Scientist: The target is a phosphate ABC transporter substrate-binding protein from Nitrosomonas sp.

Target sequence: MLPANVAADIVVVVNAENEIDTLTKRQVIDLYMGRNAYFPDGTRTLRFDQPSDSTVRADFYHHLTQMKLPSINAYWARLIFTGRSSAPVPLSGDQEMLEVIENNKYAIGYLNKGSVNNRVKVVFELNSNEIE

Starting nanobody, numbered sequentially: QVQLQESGGGLVQAGGSLRLSCAASGSSATEVRLGWYRQAPGKQREFVAISFAKRYMQAGSVKGRFTISRDNAKNTVYLQMNSLEPEDTAVYYCNVGTIVSVYWGQGTQVTVSA

Folding the sequences together gives this model.
């Protein structure tokens, strides 16, 4: 039996009123690693993260960067300490992610695909099958 | 490690105001968020207001009635609650998010009578 594409896939979402409809994997990486602060249309992003110790956060960064959370945490600690960038803001889970995203036009976040509602817009999808 | 102590809860009549305080100790250089959450009886915990990077956000349910602020000299976070309604009755929790962990206070009861 082939492993199914499980409902635990992760999606990147923006506010439903955001003009951006899609982002590439590279664009998502550049935003979430602090290499770029802007959506493609030049508007400034407000980045949100899942709980620091959650499996959603671990899977998100691993699929995007091949890095484990200790390395991600160290990376951001260094950038914050030297004043070079600000880390994505950790929230308490999928439900808070949805509320924050729907209430701020420039917000970007990620959550389990099964949690998505019509008040946010999916701009990129990570498949759990890409965890190599 | 961060330890949090909330104060300022109590009983207040509808339309009244209350100011919650959260004293933080043991703060970390990797703090990225300070916030207030609440849990009413029989409901899930929900965010009320969060502060990060010189910005703030509020839950839609508090509609600009609540204001979060911080006094860095006292390492204290405040929630100013105005125009209180009975549906604001809940246990209010202070929360600090760091890159590696999230810390919660013990909670303070706010009760708004009709």

Colleague: All structures and outcomes here are computed predictions, and real binding may differ.

Scientist: Can I order the nanobody mutant with arginine 33 to lysine, isoleucine 50 to phenylalanine and isoleucine 99 to arginine without losing binding?

Colleague: No, predicted binding drops, and no reliable pose emerges. In the baseline, CDR3's Ile99 packs against target Asn73, Trp76, Ala77 and Ile80. That largely hydrophobic helical patch may dislike a charge, though any of the three substitutions could be responsible.

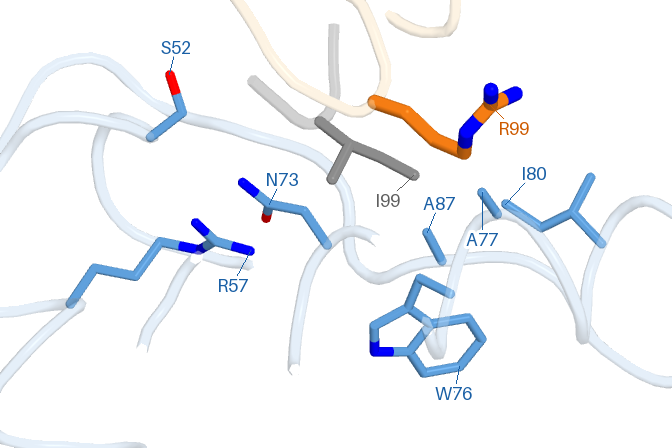
Isoleucine 99 to arginine near target Trp76 and Ile80, with the old side chain gray, the new orange and target residues blue. Throughout, dashed lines are the polar contacts of just the one model drawn; a bond that most other predictions lack is treated as absent in the text.

Scientist: Does threonine 98 to tyrosine with isoleucine 99 to threonine gain or lose affinity?

Colleague: It loses a great deal of predicted affinity, and its placement is uncertain. Both original residues hydrogen-bond to target Ser52 through their backbones. Tyrosine may crowd the loop, or threonine may be too small and polar for the helix.

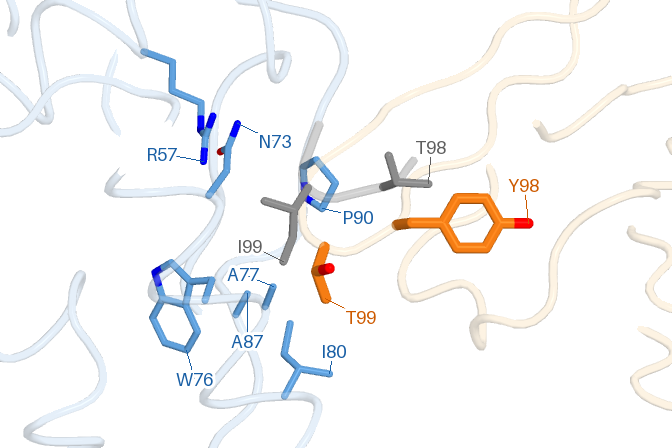
Threonine 98 to tyrosine and isoleucine 99 to threonine, with target Trp76, Ile80 and Pro90.

Scientist: Is binding lower or higher after isoleucine 50 to leucine and arginine 55 to histidine, in CDR2?

Colleague: Essentially the same, by prediction. Leu50 still only grazes the target, and His55 rests on target Leu46 as arginine does. Binder Ser101 gains a backbone hydrogen bond to target Ser52, while binder Met57 loses target Phe48. The baseline stays.

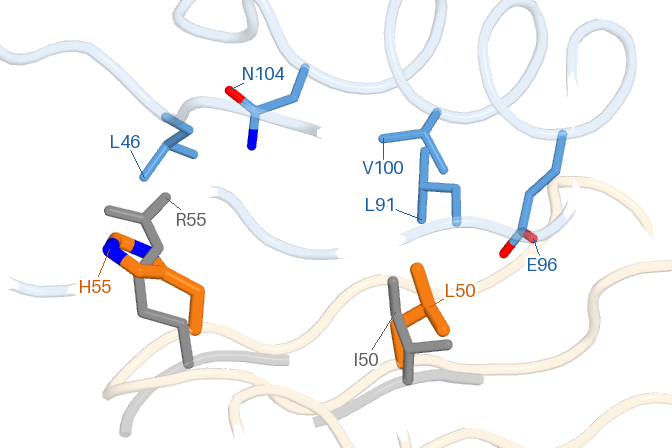
Isoleucine 50 to leucine and arginine 55 to histidine, with target Leu46, Leu91 and Glu96.

Scientist: Does combining isoleucine 50 to histidine, arginine 55 to leucine and isoleucine 99 to leucine favour binding?

Colleague: It strongly disfavours predicted binding, with no dependable pose. Histidine brings polarity near target Leu91, and leucine branches differently from Ile99, but I can't separate the three effects.

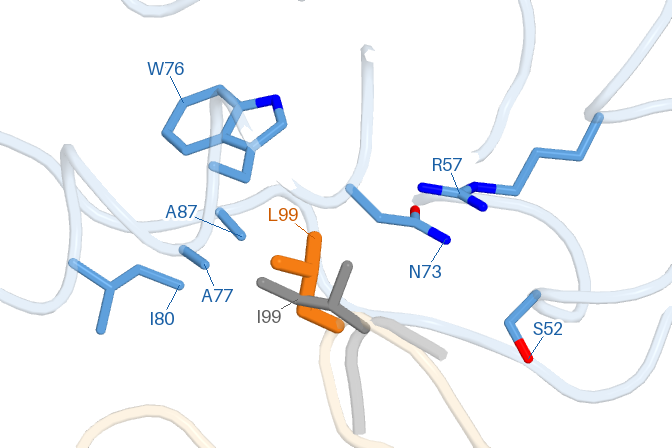
Isoleucine 99 to leucine, with target Asn73, Trp76 and Ile80.

Scientist: Tell me what arginine 33 to alanine does to affinity.

Colleague: It lowers predicted affinity and leaves the pose unresolved. Arg33, in CDR1, lies against target Val89 and hydrogen-bonds to the backbone of Pro90. Alanine lacks both the reach and the donor groups, which probably explains the loss.

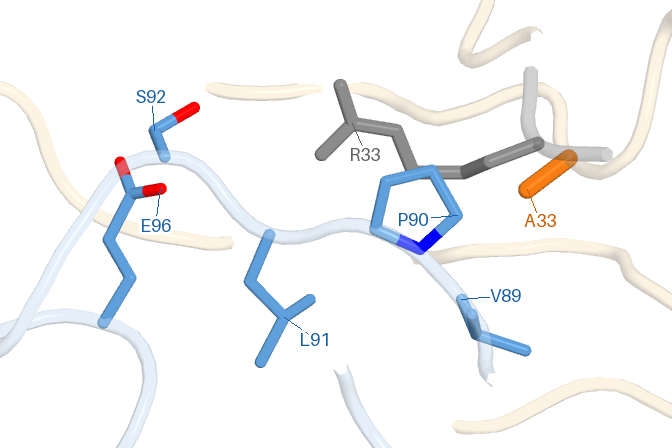
Arginine 33 to alanine, with target Val89, Pro90 and Glu96.

Scientist: Can I safely order valine 32 to proline with arginine 33 to tyrosine?

Colleague: No, expected binding falls sharply, without a credible pose. Binder Val32 normally sits against target Pro90. Proline may distort CDR1, and tyrosine may fail to reproduce arginine's hydrogen bond.

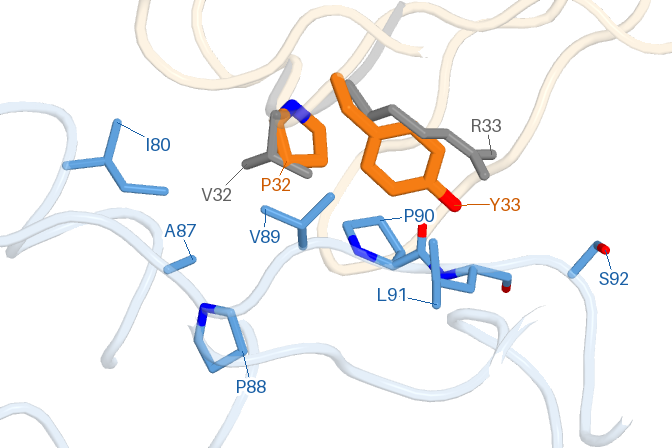
Valine 32 to proline and arginine 33 to tyrosine, overlaid on the earlier pose, with target Val89 and Pro90.

Scientist: Does valine 32 to isoleucine with arginine 55 to tyrosine gain or lose affinity?

Colleague: It gains predicted affinity and becomes the baseline. Ile32, one carbon larger, reaches target Val89 as well as Pro90, while Tyr55 keeps the contact with target Leu46. Binder Ser101 adds a backbone hydrogen bond to target Ser52. Fuller hydrophobic packing plausibly helps, from either substitution.

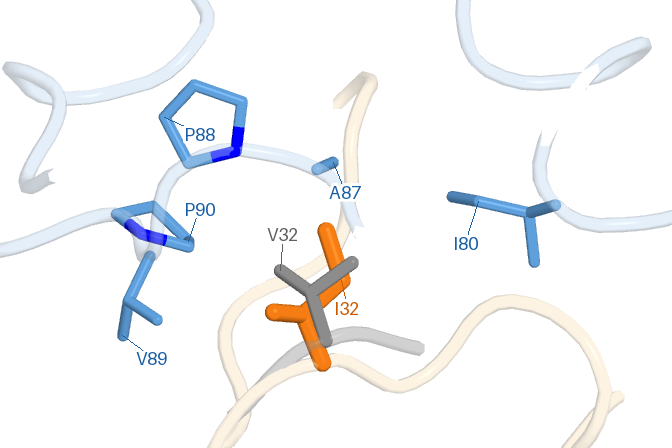
Valine 32 to isoleucine, with target Val89 and Pro90.

Scientist: Is binding lower or higher after phenylalanine 52 to tyrosine, threonine 98 to glutamine and valine 102 to arginine?

Colleague: Much lower in the prediction, which settles on no clear pose. Binder Phe52 normally packs against target Phe48 and Val89, where a hydroxyl may be unwelcome. Binder Val102 has no stable contact to lose, and the blame can't be assigned yet.

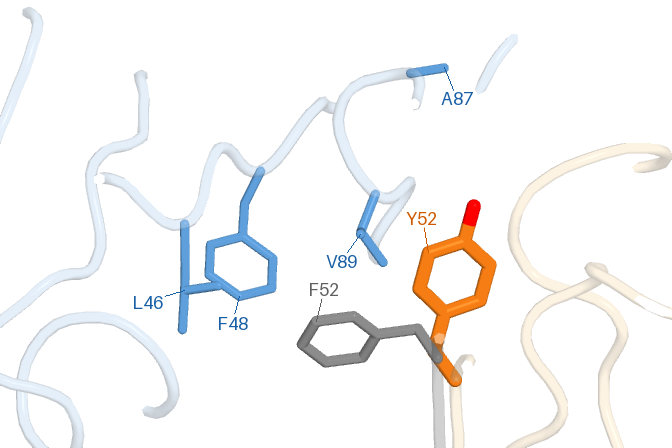
Phenylalanine 52 to tyrosine, overlaid on the earlier pose, with target Phe48 and Val89.

Scientist: Do isoleucine 50 to valine, isoleucine 99 to valine and serine 101 to asparagine together favour binding?

Colleague: They heavily disfavour predicted binding, and the pose is unreliable. Valine offers the target's Trp76 helix less surface, and asparagine might disturb the binder's backbone bonds to target Ser52. Neither explanation is isolated.

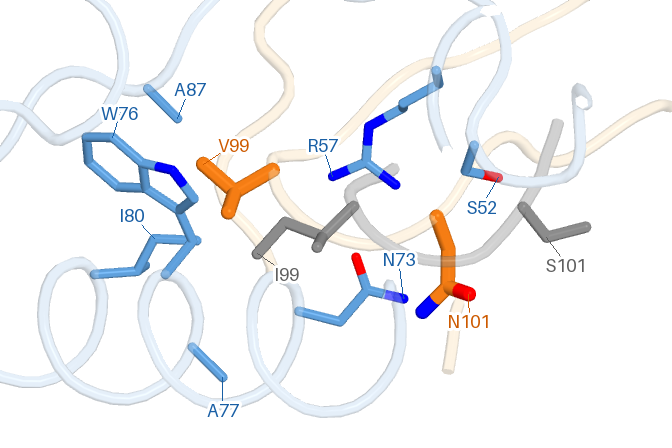
Isoleucine 99 to valine and serine 101 to asparagine, with target Ser52, Trp76 and Ile80.

Scientist: What does phenylalanine 52 to tyrosine alone do to affinity?

Colleague: It greatly lowers predicted affinity, again with no trustworthy pose. One added hydroxyl is enough, perhaps because it upsets the ring's fit against target Phe48 and Val89.

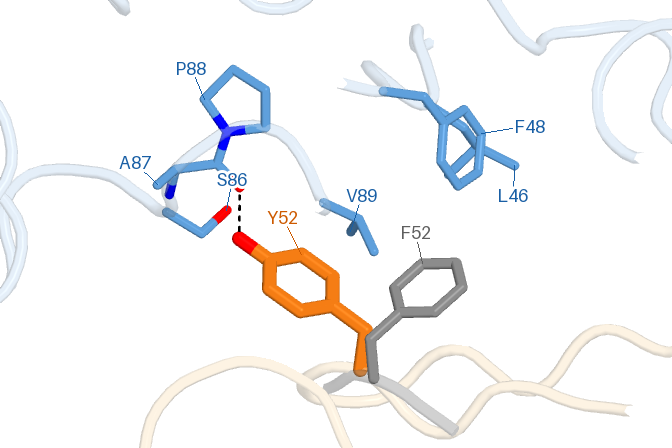
Phenylalanine 52 to tyrosine, with target Leu46, Phe48 and Val89.

Scientist: Can I order glutamine 58 to phenylalanine, glycine 97 to serine and valine 102 to arginine without losing binding?

Colleague: Yes, predicted binding improves, making this the baseline. Arg102 forms a salt bridge with target Asp53, and Ser97 packs against target Pro90, which glycine only brushes. Phe58, like glutamine, makes no lasting contact. Binder Arg33 also pairs with target Glu96 and binder Tyr37 meets target Ser92, though Ser101's hydrogen bond goes. Charge pairing and closer packing may both contribute.

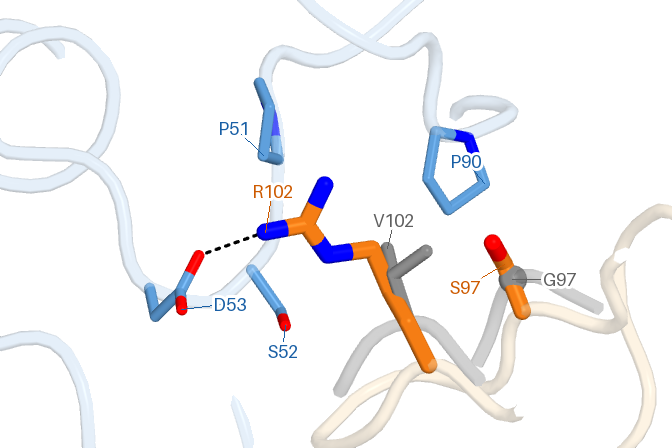
Glycine 97 to serine and valine 102 to arginine, with target Asp53 and Pro90.

Scientist: Does isoleucine 99 to valine with arginine 102 to leucine gain or lose affinity?

Colleague: It loses predicted affinity. Val99 keeps only target Asn73, giving up Trp76, Ala77 and Ile80, and uncharged Leu102 cannot pair with target Asp53. The new Arg33 and Tyr37 contacts vanish too. A hydrogen bond from binder Gln44 to target Gln95 apparently doesn't compensate.

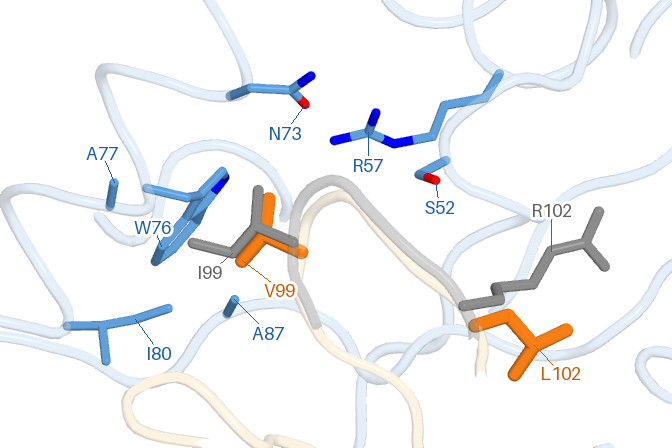
Isoleucine 99 to valine and arginine 102 to leucine, with target Asn73, Trp76 and Ile80.

Scientist: Is binding lower or higher after methionine 57 to isoleucine?

Colleague: Higher, as modelled, so this becomes the baseline. Ile57 touches the same target residues: Phe48, Val100 and Asn104. Binder Ile50 now packs against target Val100 and binder Phe52 against target Leu46, although the Arg33 salt bridge and Tyr37's contact with target Ser92 go. The stiffer, branched side chain may settle this hydrophobic cluster.

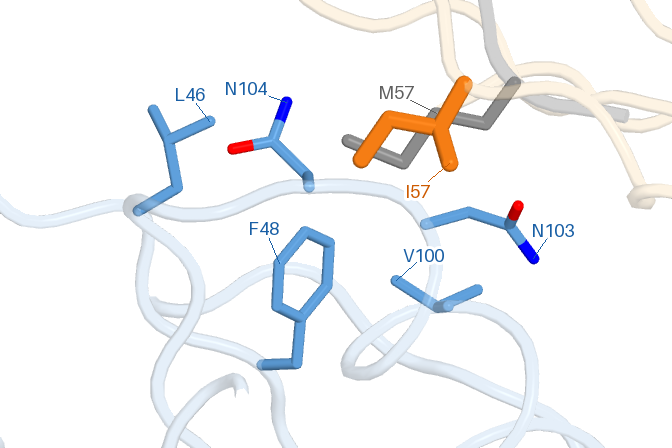
Methionine 57 to isoleucine, with target Phe48, Val100 and Asn104.

Scientist: Do isoleucine 32 to proline, arginine 33 to leucine and isoleucine 99 to phenylalanine favour binding?

Colleague: They strongly disfavour predicted binding. Pro32 loses target Val89 and Pro90, while Leu33 keeps Val89 but cannot hydrogen-bond to Pro90. Binder Ile50 and Ser97 also lose their packing. Phe99 retains isoleucine's helix contacts, so I suspect CDR1.

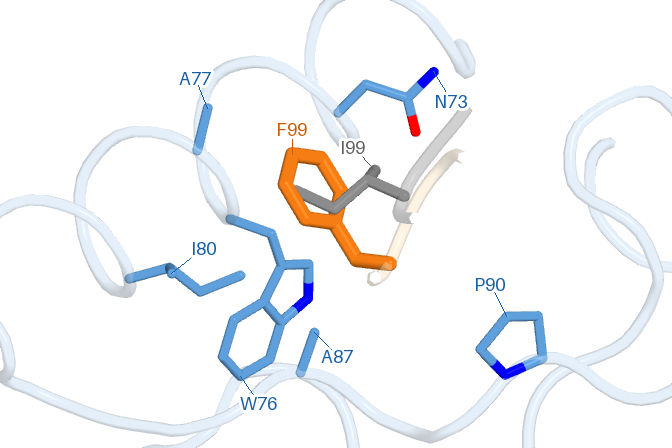
Isoleucine 99 to phenylalanine, with target Asn73, Trp76 and Ile80.

Scientist: Tell me what isoleucine 32 to proline with threonine 98 to glutamine does to affinity.

Colleague: It lowers predicted affinity substantially. Pro32 again loses the target loop, while Gln98, like threonine, only skims target Pro90. Binder Val100 loses a backbone hydrogen bond to target Ser52, though binder Arg33 regains its salt bridge. Proline is the likelier cause, but it never appears alone.

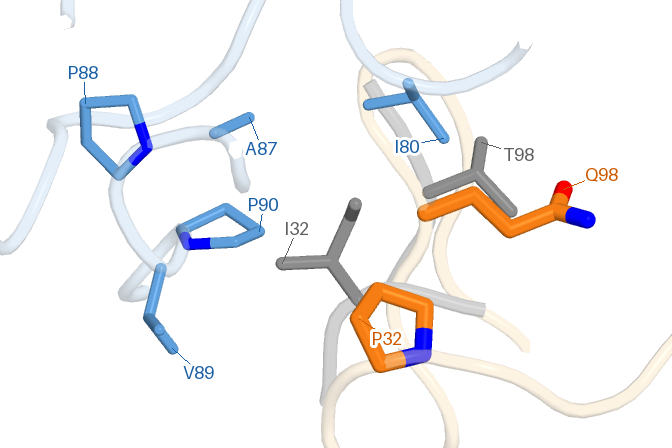
Isoleucine 32 to proline and threonine 98 to glutamine, with target Val89 and Pro90.

Scientist: Can I safely order phenylalanine 52 to tyrosine on this baseline?

Colleague: No, predicted binding drops. Tyr52 keeps phenylalanine's contacts and adds target Arg47, hydrogen-bonding to its backbone. However, binder Ile32 loses target Val89, and binder Ile50 and Ile57 lose target Val100. Accommodating the hydroxyl seems to cost more packing than the bond repays.

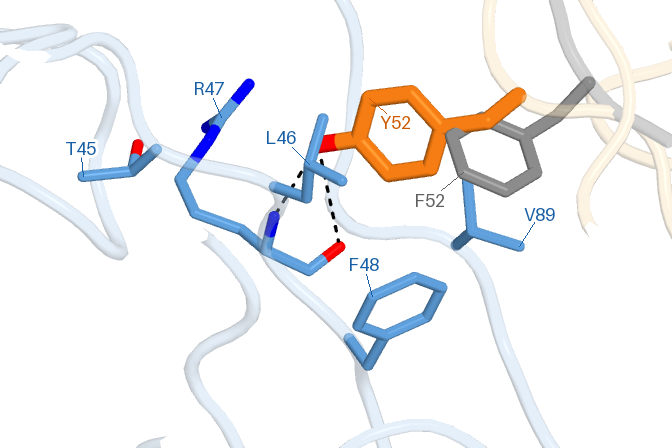
Phenylalanine 52 to tyrosine, with target Leu46, Arg47 and Phe48.

Scientist: Which design comes out best?

Colleague: The one carrying Ile32, Tyr55, Ile57, Phe58, Ser97 and Arg102. Its predicted binding is far better than the starting nanobody's, with moderate confidence in the interface.

Final sequence: QVQLQESGGGLVQAGGSLRLSCAASGSSATEIRLGWYRQAPGKQREFVAISFAKYYIFAGSVKGRFTISRDNAKNTVYLQMNSLEPEDTAVYYCNVSTIVSRYWGQGTQVTVSA

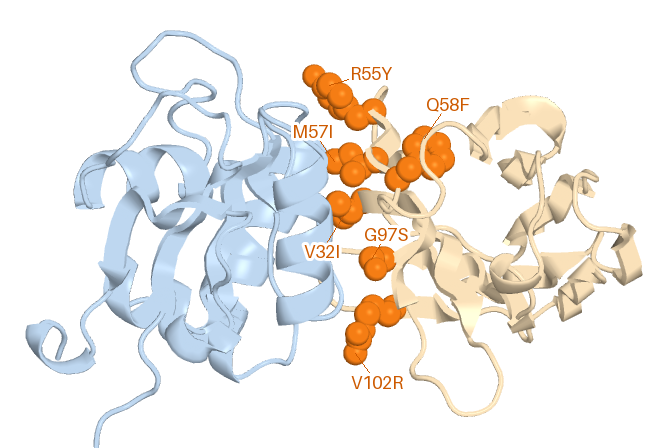
The final complex, with the target pale blue, the binder pale orange and side chains differing from the start as orange spheres.

Scientist: What does this target want from a binder?

Colleague: The predictions favour close hydrophobic packing. Binder Phe52, Tyr55 and Ile57 cover the target's Leu46–Phe48 strand, and Ile99 fits the Trp76 helix. Binder Ile32, Arg33 and Ser97 hold the Val89–Pro90 loop, with arginine supplying reach and a hydrogen bond. Framework Tyr37 hydrogen-bonds to target Glu96, framework Phe47 packs against that same helix, and the CDR3 backbone bonds to target Ser52. Arg102 may help near target Asp53, although that salt bridge isn't among the final design's main contacts.

The clearest things to avoid are tyrosine at binder position 52 and alanine at 33. Proline at 32 and replacements for Ile99 also look risky, though that evidence comes only from combined substitutions.